Mutating a minibinder against a Rhodanobacter DUF551 protein

The target was a DUF551 domain-containing protein from an unclassified Rhodanobacter.

Target sequence: MKTDRKLRLQINTRGAWRDLLQFRPEHRADVLRAAKLLGDILGGDIQWCMVQEDARHQRLPNMRGPWLPITGEYPEPLKDVMVTVYDANEHENVVYMAYRKQADSSDFYLSGTFDQVLHNAYAWTEVIAPAPAGQVAA

Starting binder: MSSDERVLAIAKKLFLLVYIILKDNGIPFDIDRVEEELKNSSDPLERELYRFLREFRSSKIDDPEYFLERFRRFFRFLDDD

In silico complex, binder last:
Amino acid sequence: MKTDRKLRLQINTRGAWRDLLQFRPEHRADVLRAAKLLGDILGGDIQWCMVQEDARHQRLPNMRGPWLPITGEYPEPLKDVMVTVYDANEHENVVYMAYRKQADSSDFYLSGTFDQVLHNAYAWTEVIAPAPAGQVAA
Amino acid sequence: MSSDERVLAIAKKLFLLVYIILKDNGIPFDIDRVEEELKNSSDPLERELYRFLREFRSSKIDDPEYFLERFRRFFRFLDDD
């Protein structure tokens, strides 16, 4: 039996995934531990992923960063979340609050509307819980 | 070789690769903050990373550019690649 595919650890820098390290699958657990260790130390919005040589991205657990790619795991329907879209006209990434209508659809709709779909959405994250009264910073 | 020793070796390698990528792309890297966080850690692996970072910054290696070049050469090599 031969595991023919190598894995690549990637880091996201300004929206681009860049290769860091190529390794055989038997090193996966050690590489994940090292990446988590560094991610916790480096801080910021460093996001990591691990891909097979010719496979799609796979979001790594415990990686620093609030955003999940819209290629696998989705939020529950009718729950408001934050969604990042690329606005080609402004050449910038923009965040909206949005929701899905049903579990078998990948469409996100702008919160507060029934029918305004978000185009070019590529990442989502949970909404931060409401702050308790008296803890809001000035 | 223990699991922690393997992970530490990989973490040192990843640190250098991340450092190089951030530098090449003009992304700020606050190495002073990283050193401070490692300095205050009780995690044995983070203690060893702190020692590594101190050596890296102090340039105690006779030829640090050659040392870094060897790490770049192993970009595809994590043992027996």

Every structure and effect on binding described here came from computation, not experiment.

Round 1. The mutations p.Phe77Trp + p.Asp79Arg altered binder helix 5, where Phe77 had grazed target Gln22 and Asp79 had grazed target Arg24 and His27. With this pair, predicted binding came out stronger than for the starting binder, and both were kept. Trp77 packed against target His27, Arg79 lay against target Lys6 and Gln22, and binder Leu78 gained a backbone hydrogen bond to target Arg24. The longer side chains probably helped the helix engage, although neither was tested alone.

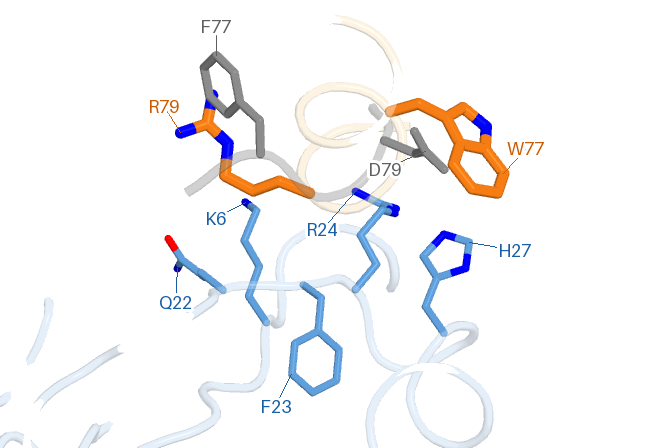
Mutations p.Phe77Trp + p.Asp79Arg beside target Lys6, Gln22, Arg24 and His27, with old side chains gray, new ones orange and target residues blue. Each close-up shows one of several predicted models, with close polar atoms joined by dashes; a bond that most other predictions lack is treated as absent in the text.

Round 2. Before p.Ser3Tyr + p.Arg33Gln + p.Leu45Met, binder Ser3 (helix 1) had hydrogen-bonded to target Asp30 and Arg33. The binder's own Arg33 (helix 2) had bonded to the backbone of target Ile41 and Leu42, and its Leu45 (helix 3) had touched target Leu37. Carrying all three, the binder was predicted to bind worse than the best design so far. Met45 preserved its contact, but Tyr3 and Gln33 found no lasting partners, suggesting that lost hydrogen bonds were the cost.

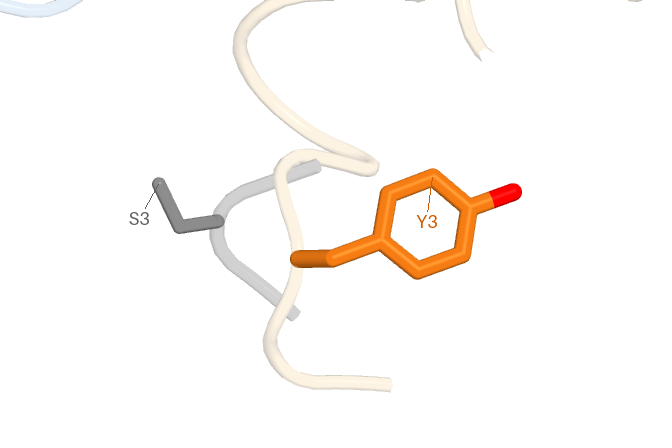
Mutation p.Ser3Tyr, with no target residue near enough to be drawn.

Round 3. Both p.Arg6Tyr + p.Leu14Trp fell in helix 1. Binder Arg6 had formed a salt bridge with target Asp30, while binder Leu14 had nestled among target Leu9, Leu20, Leu21, Ala34 and Ala35. The computed effect on binding was strongly unfavorable. No reliable bound arrangement emerged, so new contacts could not be read. Tyrosine could not supply the charge, and tryptophan may have overfilled a leucine-sized pocket.

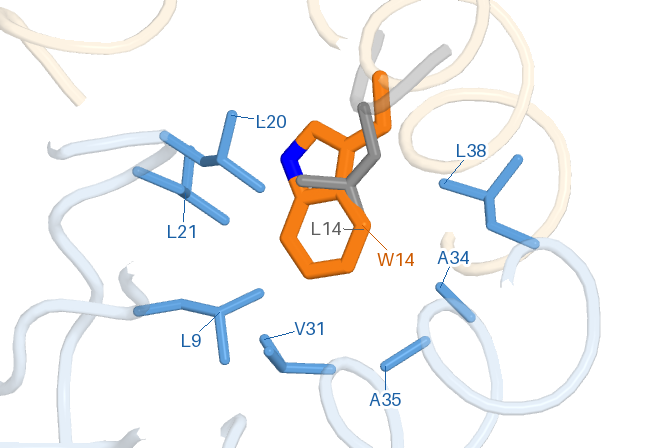
Mutation p.Leu14Trp among target Leu9, Leu20, Leu21, Ala34 and Ala35.

Round 4. In p.Val34Ile + p.Arg79Ala, the outgoing Val34 (helix 2) had touched target Ile41, and Arg79 had rested on target Lys6 and Gln22. Predicted binding came out about equal to that of the best design so far, which was retained. Ile34 also reached target Leu42, and Ala79 made a backbone hydrogen bond to target Lys6. The arginine side chain appeared dispensable.

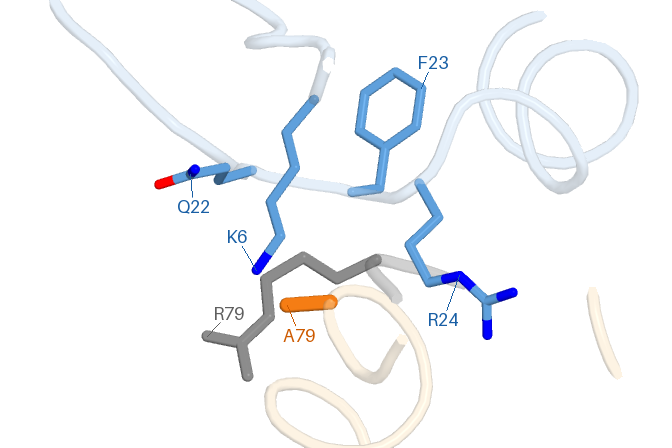
Mutation p.Arg79Ala near target Lys6 and Gln22.

Round 5. Next came p.Leu17Met + p.Ile21Val + p.Asp81Asn. In helix 1, Leu17 had touched target Leu20, and Ile21 had covered target Ile11, Thr13 and Arg18; the binder's terminal Asp81 had paired with target Arg24. The mutant was predicted to bind like the best design so far and was set aside. Met17 kept its contact, Val21 retained only target Arg18, and Asn81 lost the salt bridge, so the forfeited contacts probably mattered little.

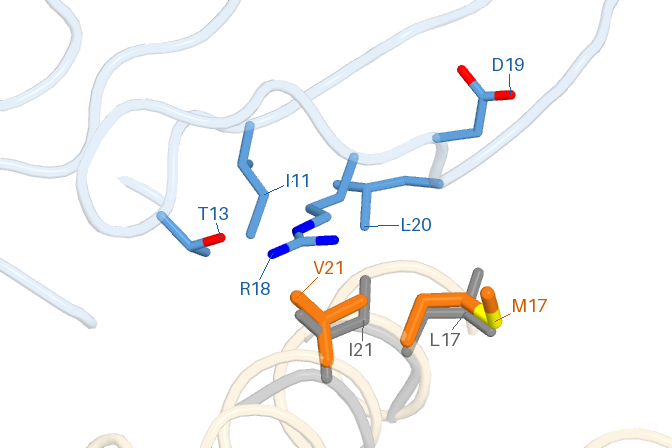
Mutations p.Leu17Met + p.Ile21Val facing target Ile11, Thr13, Arg18 and Leu20.

Round 6. At the sites of p.Val7Glu + p.Glu46Leu, binder Val7 (helix 1) had fitted against target Asp30, Arg33 and Ala34, and binder Glu46 (helix 3) against target Leu37 and Ile41. The modelled effect on binding was strongly unfavorable. Leu46 kept both partners. Glu7 formed a salt bridge with target Arg33, but binder Asp4 lost its own bridge to that residue, and Ser3 lost its bond to target Asp30. A carboxylate probably suited this snug site near an aspartate poorly.

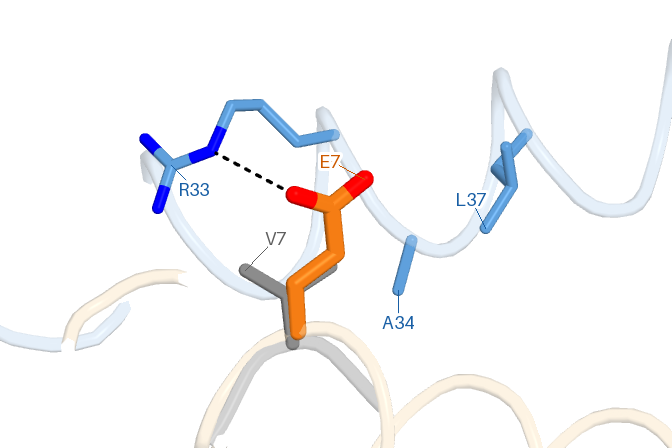
Mutation p.Val7Glu beside target Arg33, Ala34 and Leu37.

Round 7. The pair p.Val7Ala + p.Arg33Lys replaced the same valine and the binder arginine that had bonded to the backbone of target Ile41 and Leu42. Predicted binding came out weaker than for the best design so far. Ala7 touched only target Arg33, and Lys33 made no steady contact. Alanine seemingly underfilled its site, while lysine kept the charge but lacked arginine's reach and spread of hydrogen-bond donors.

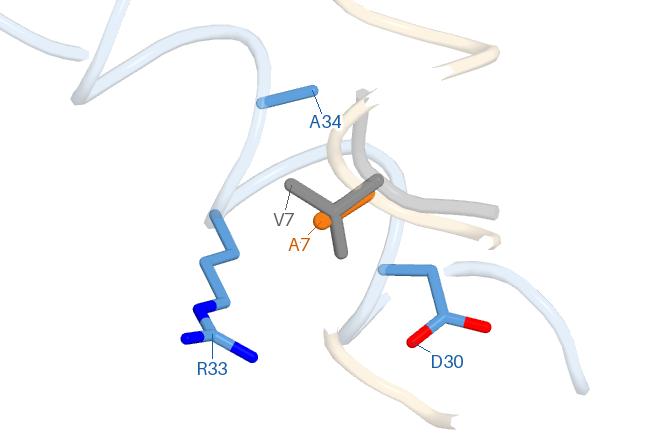
Mutation p.Val7Ala beside target Asp30, Arg33 and Ala34.

Round 8. Before p.Asn25Gln + p.Glu65Asp + p.Asp81Asn, binder Asn25 (helix 1) had only brushed target Arg18, Glu65 (helix 4) had made no steady contact, and Asp81 had paired with target Arg24. The mutant was predicted to bind better than the best design so far, and all three mutations were carried forward. Gln25 hydrogen-bonded to target Thr13 and made a backbone hydrogen bond with target Arg14. Asp65 found no partner, and Asn81 again lost the salt bridge. Glutamine's extra reach was the likeliest explanation, though it was not isolated.

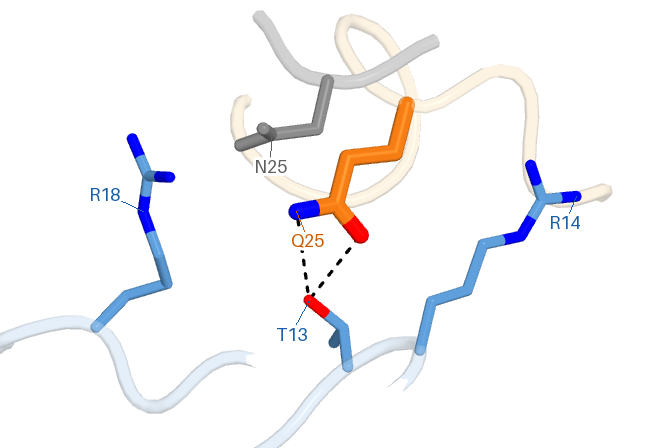
Mutation p.Asn25Gln near target Thr13, Arg14 and Arg18.

Round 9. The mutations p.Glu46Ser + p.Asp80Glu removed the glutamate lying on target Leu37 and Ile41, and a helix 5 aspartate salt-bridged to target Lys6. They had essentially no computed effect on binding and were not kept. Ser46 scarcely reached its former partners, and Glu80 merely grazed target Arg24. Neither original contact seemed essential, which also pointed toward Glu7 as the liability in round 6.

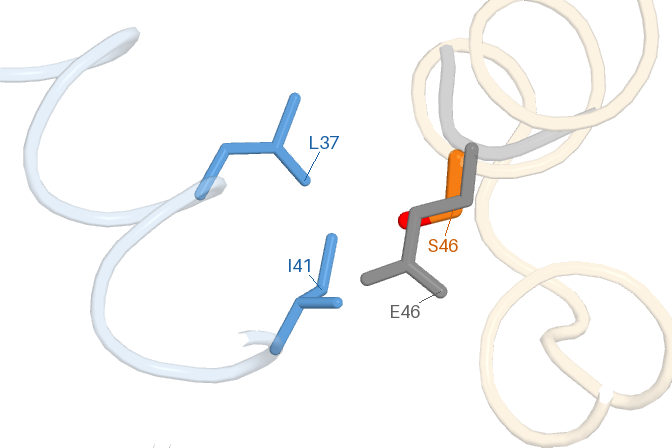
Mutation p.Glu46Ser opposite target Leu37 and Ile41.

Round 10. In p.Val7Thr + p.Leu49Phe, the outgoing Val7 had touched target Asp30, Arg33 and Ala34, and Leu49 (helix 3) had touched target Leu37. Predicted binding came out weaker than for the best design so far. Thr7 lost target Asp30, Phe49 shifted to target Ile41, and binder Arg33 lost its bond to that isoleucine's backbone. Either threonine's polarity or phenylalanine's bulk could have disturbed the fit.

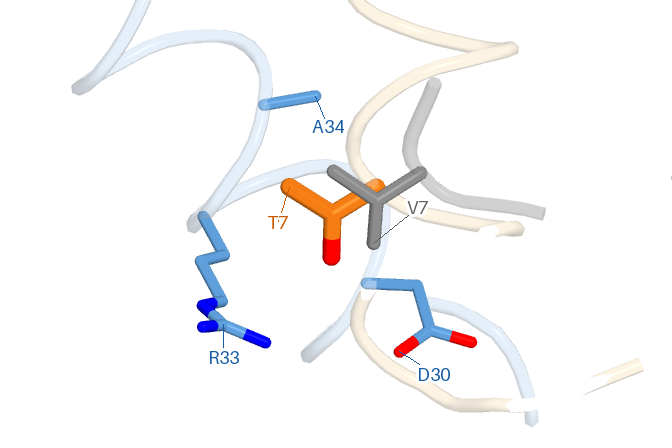
Mutation p.Val7Thr beside target Asp30, Arg33 and Ala34.

Round 11. Adjacent helix 1 residues changed in p.Ile21Thr + p.Leu22Tyr. Ile21 had rested on target Thr13 and Arg18, while Leu22 had barely reached that threonine. The mutant was predicted to bind like the best design so far, which stayed in place. Both new residues packed against target Thr13, and binder Gln25 moved its hydrogen bond from there to target Arg18. This edge apparently accepted alternative arrangements.

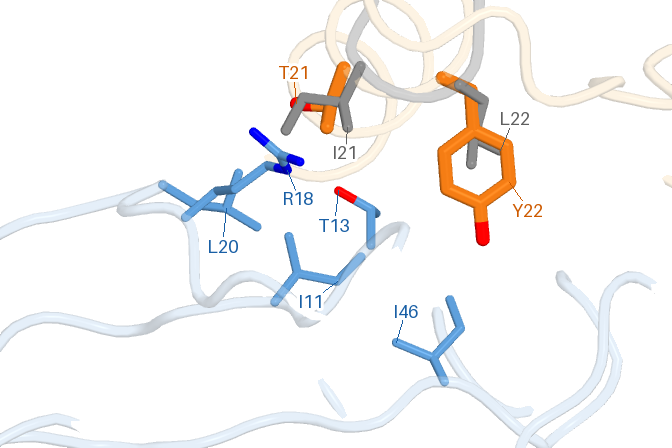
Mutations p.Ile21Thr + p.Leu22Tyr near target Thr13 and Arg18.

Round 12. Before p.Lys13Leu + p.Arg79Glu, binder Lys13 (helix 1) had lain on target Leu21, and Arg79 had touched target Gln22 while sitting near the like-charged target Lys6. The modelled effect on binding was neutral, and neither was adopted. Leu13 made little contact, though binder Leu14 picked up target Leu21. Glu79 kept target Gln22 and made a backbone hydrogen bond to target Lys6, but binder Asp80 lost its salt bridge there. Any relief from charge repulsion may have been offset.

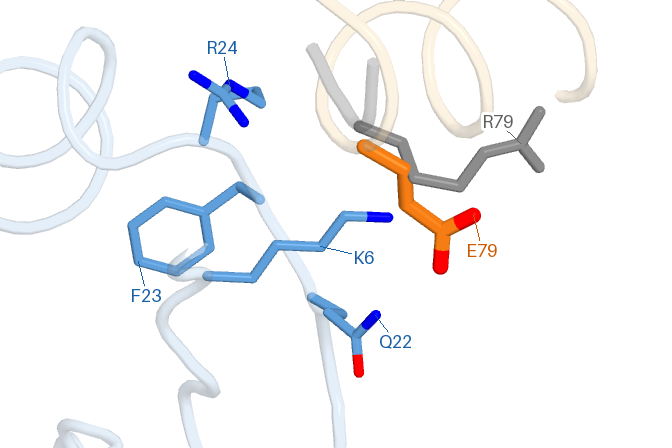
Mutation p.Arg79Glu near target Lys6 and Gln22.

Round 13. The set p.Ser3Glu + p.Ile21Thr + p.Val34Ala replaced a serine bonded to target Arg33, an isoleucine on target Thr13 and Arg18, and a valine on target Ile41. Predicted binding came out weaker than for the best design so far. Glu3 formed a salt bridge with target Arg33 but approached the negative target Asp30, while Thr21 and Ala34 barely reached the target. Repulsion, perhaps with thinner packing, plausibly outweighed the new bridge.

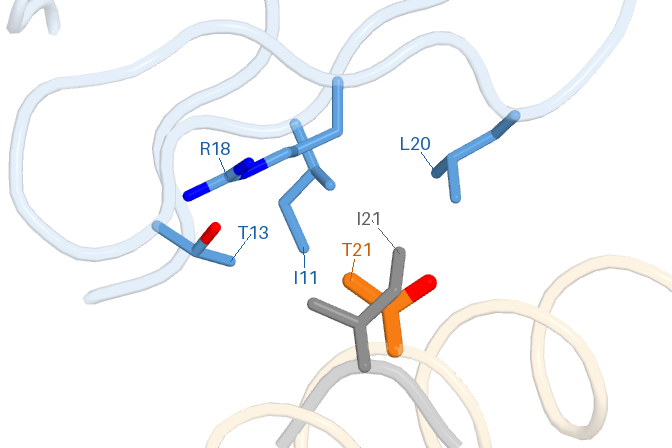
Mutation p.Ile21Thr opposite target Thr13, Arg18 and Leu20.

Round 14. In p.Leu17Ser + p.Glu46Arg, the original leucine had touched target Leu20, and the glutamate target Leu37 and Ile41. The mutant was predicted to bind like the best design so far and was not pursued. Ser17 hardly touched the target, and Arg46 kept only target Leu37. Both positions seemed forgiving, even of lost bulk or reversed charge.

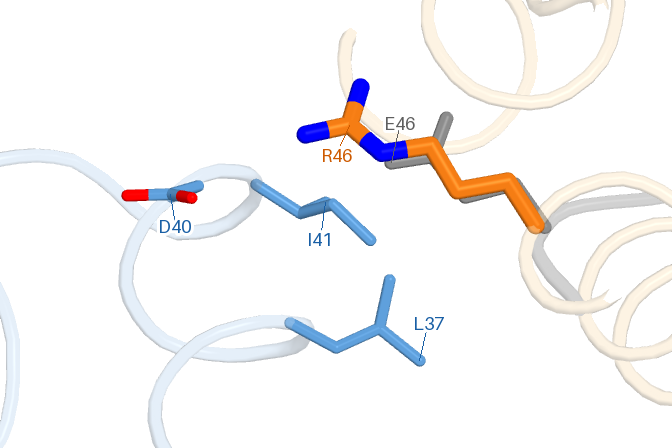
Mutation p.Glu46Arg near target Leu37, Asp40 and Ile41.

Round 15. Before p.Ser3Phe + p.Glu37Gln, binder Ser3 had hydrogen-bonded to target Arg33, and Glu37 (helix 2) had skimmed target Ile41. The computed effect on binding was unfavorable. Phe3 packed against target Asp30 and Arg33, while Gln37 remained marginal. An aromatic ring was probably a poor substitute for a small hydroxyl beside these charged groups.

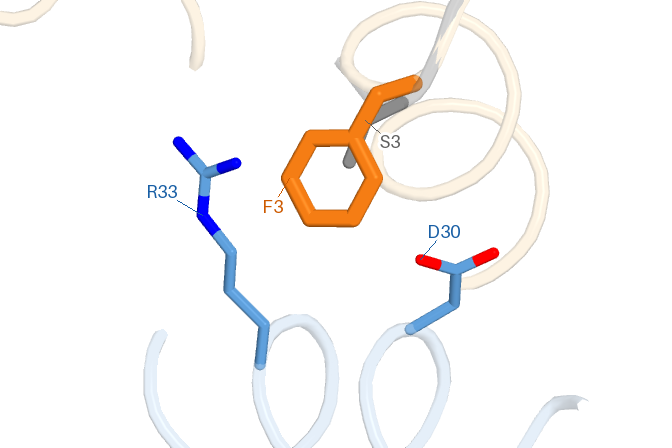
Mutation p.Ser3Phe beside target Asp30 and Arg33.

Round 16. The mutations p.Val7Ile + p.Val18Ile + p.Val34Ala changed three binder valines. Val7 had touched target Asp30, Arg33 and Ala34, Val18 (helix 1) target Ile11 and Leu42, and Val34 target Ile41. Predicted binding came out about equal to that of the best design so far, which was retained. Ile7 kept all its partners, Ile18 met target Ile11, Leu20 and Trp48, and Ala34 made little contact. Binder Ser3 and Asp4 lost their links to target Arg33, so preserved hydrophobic packing may have mattered more than those bonds.

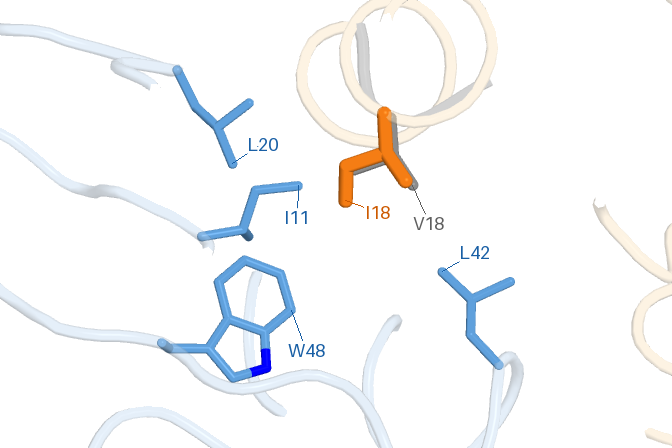
Mutation p.Val18Ile among target Ile11, Leu20, Leu42 and Trp48.

The best design overall came from round 8. It carried p.Asn25Gln + p.Glu65Asp + p.Phe77Trp + p.Asp79Arg + p.Asp81Asn and was predicted, with a confidently modelled interface, to bind better than the starting binder.

Final binder: MSSDERVLAIAKKLFLLVYIILKDQGIPFDIDRVEEELKNSSDPLERELYRFLREFRSSKIDDPDYFLERFRRFFRWLRDN

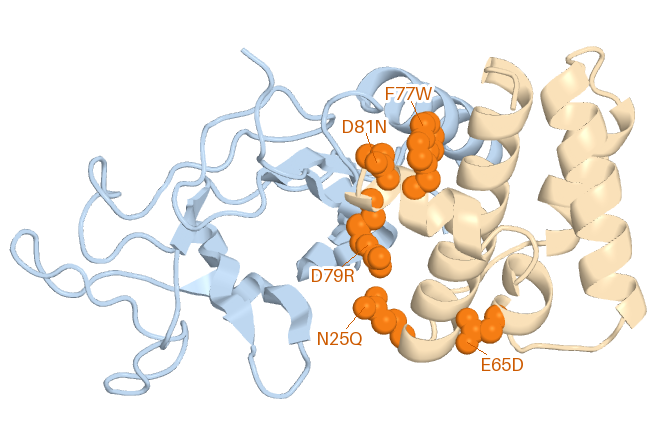
The final complex, with the target pale blue, the binder pale orange and side chains that differ from the start as orange spheres.

Although mutations were always tested in groups, the predictions favored a consistent pattern. Binder helix 1 carried the core, with a branched hydrophobic residue (valine or isoleucine) at position 7 against target Arg33 and Ala34, leucine at 14 in the nonpolar pocket, and valine or isoleucine at 18. Around it, they favored a small serine at binder position 3, arginine at 6 for target Asp30, and arginine at 33 for the backbone of target Ile41 and Leu42. The predicted gains came with Gln25 reaching target Thr13 and Arg14, and with Trp77 on target His27. Binder positions 17, 21, 34, 46 and 79 each accepted varied side chains. The predictions argued against bulky or acidic residues at binder position 3, shrinking or adding polarity at 7, replacing Arg33, and placing aromatics at 6 and 14 together.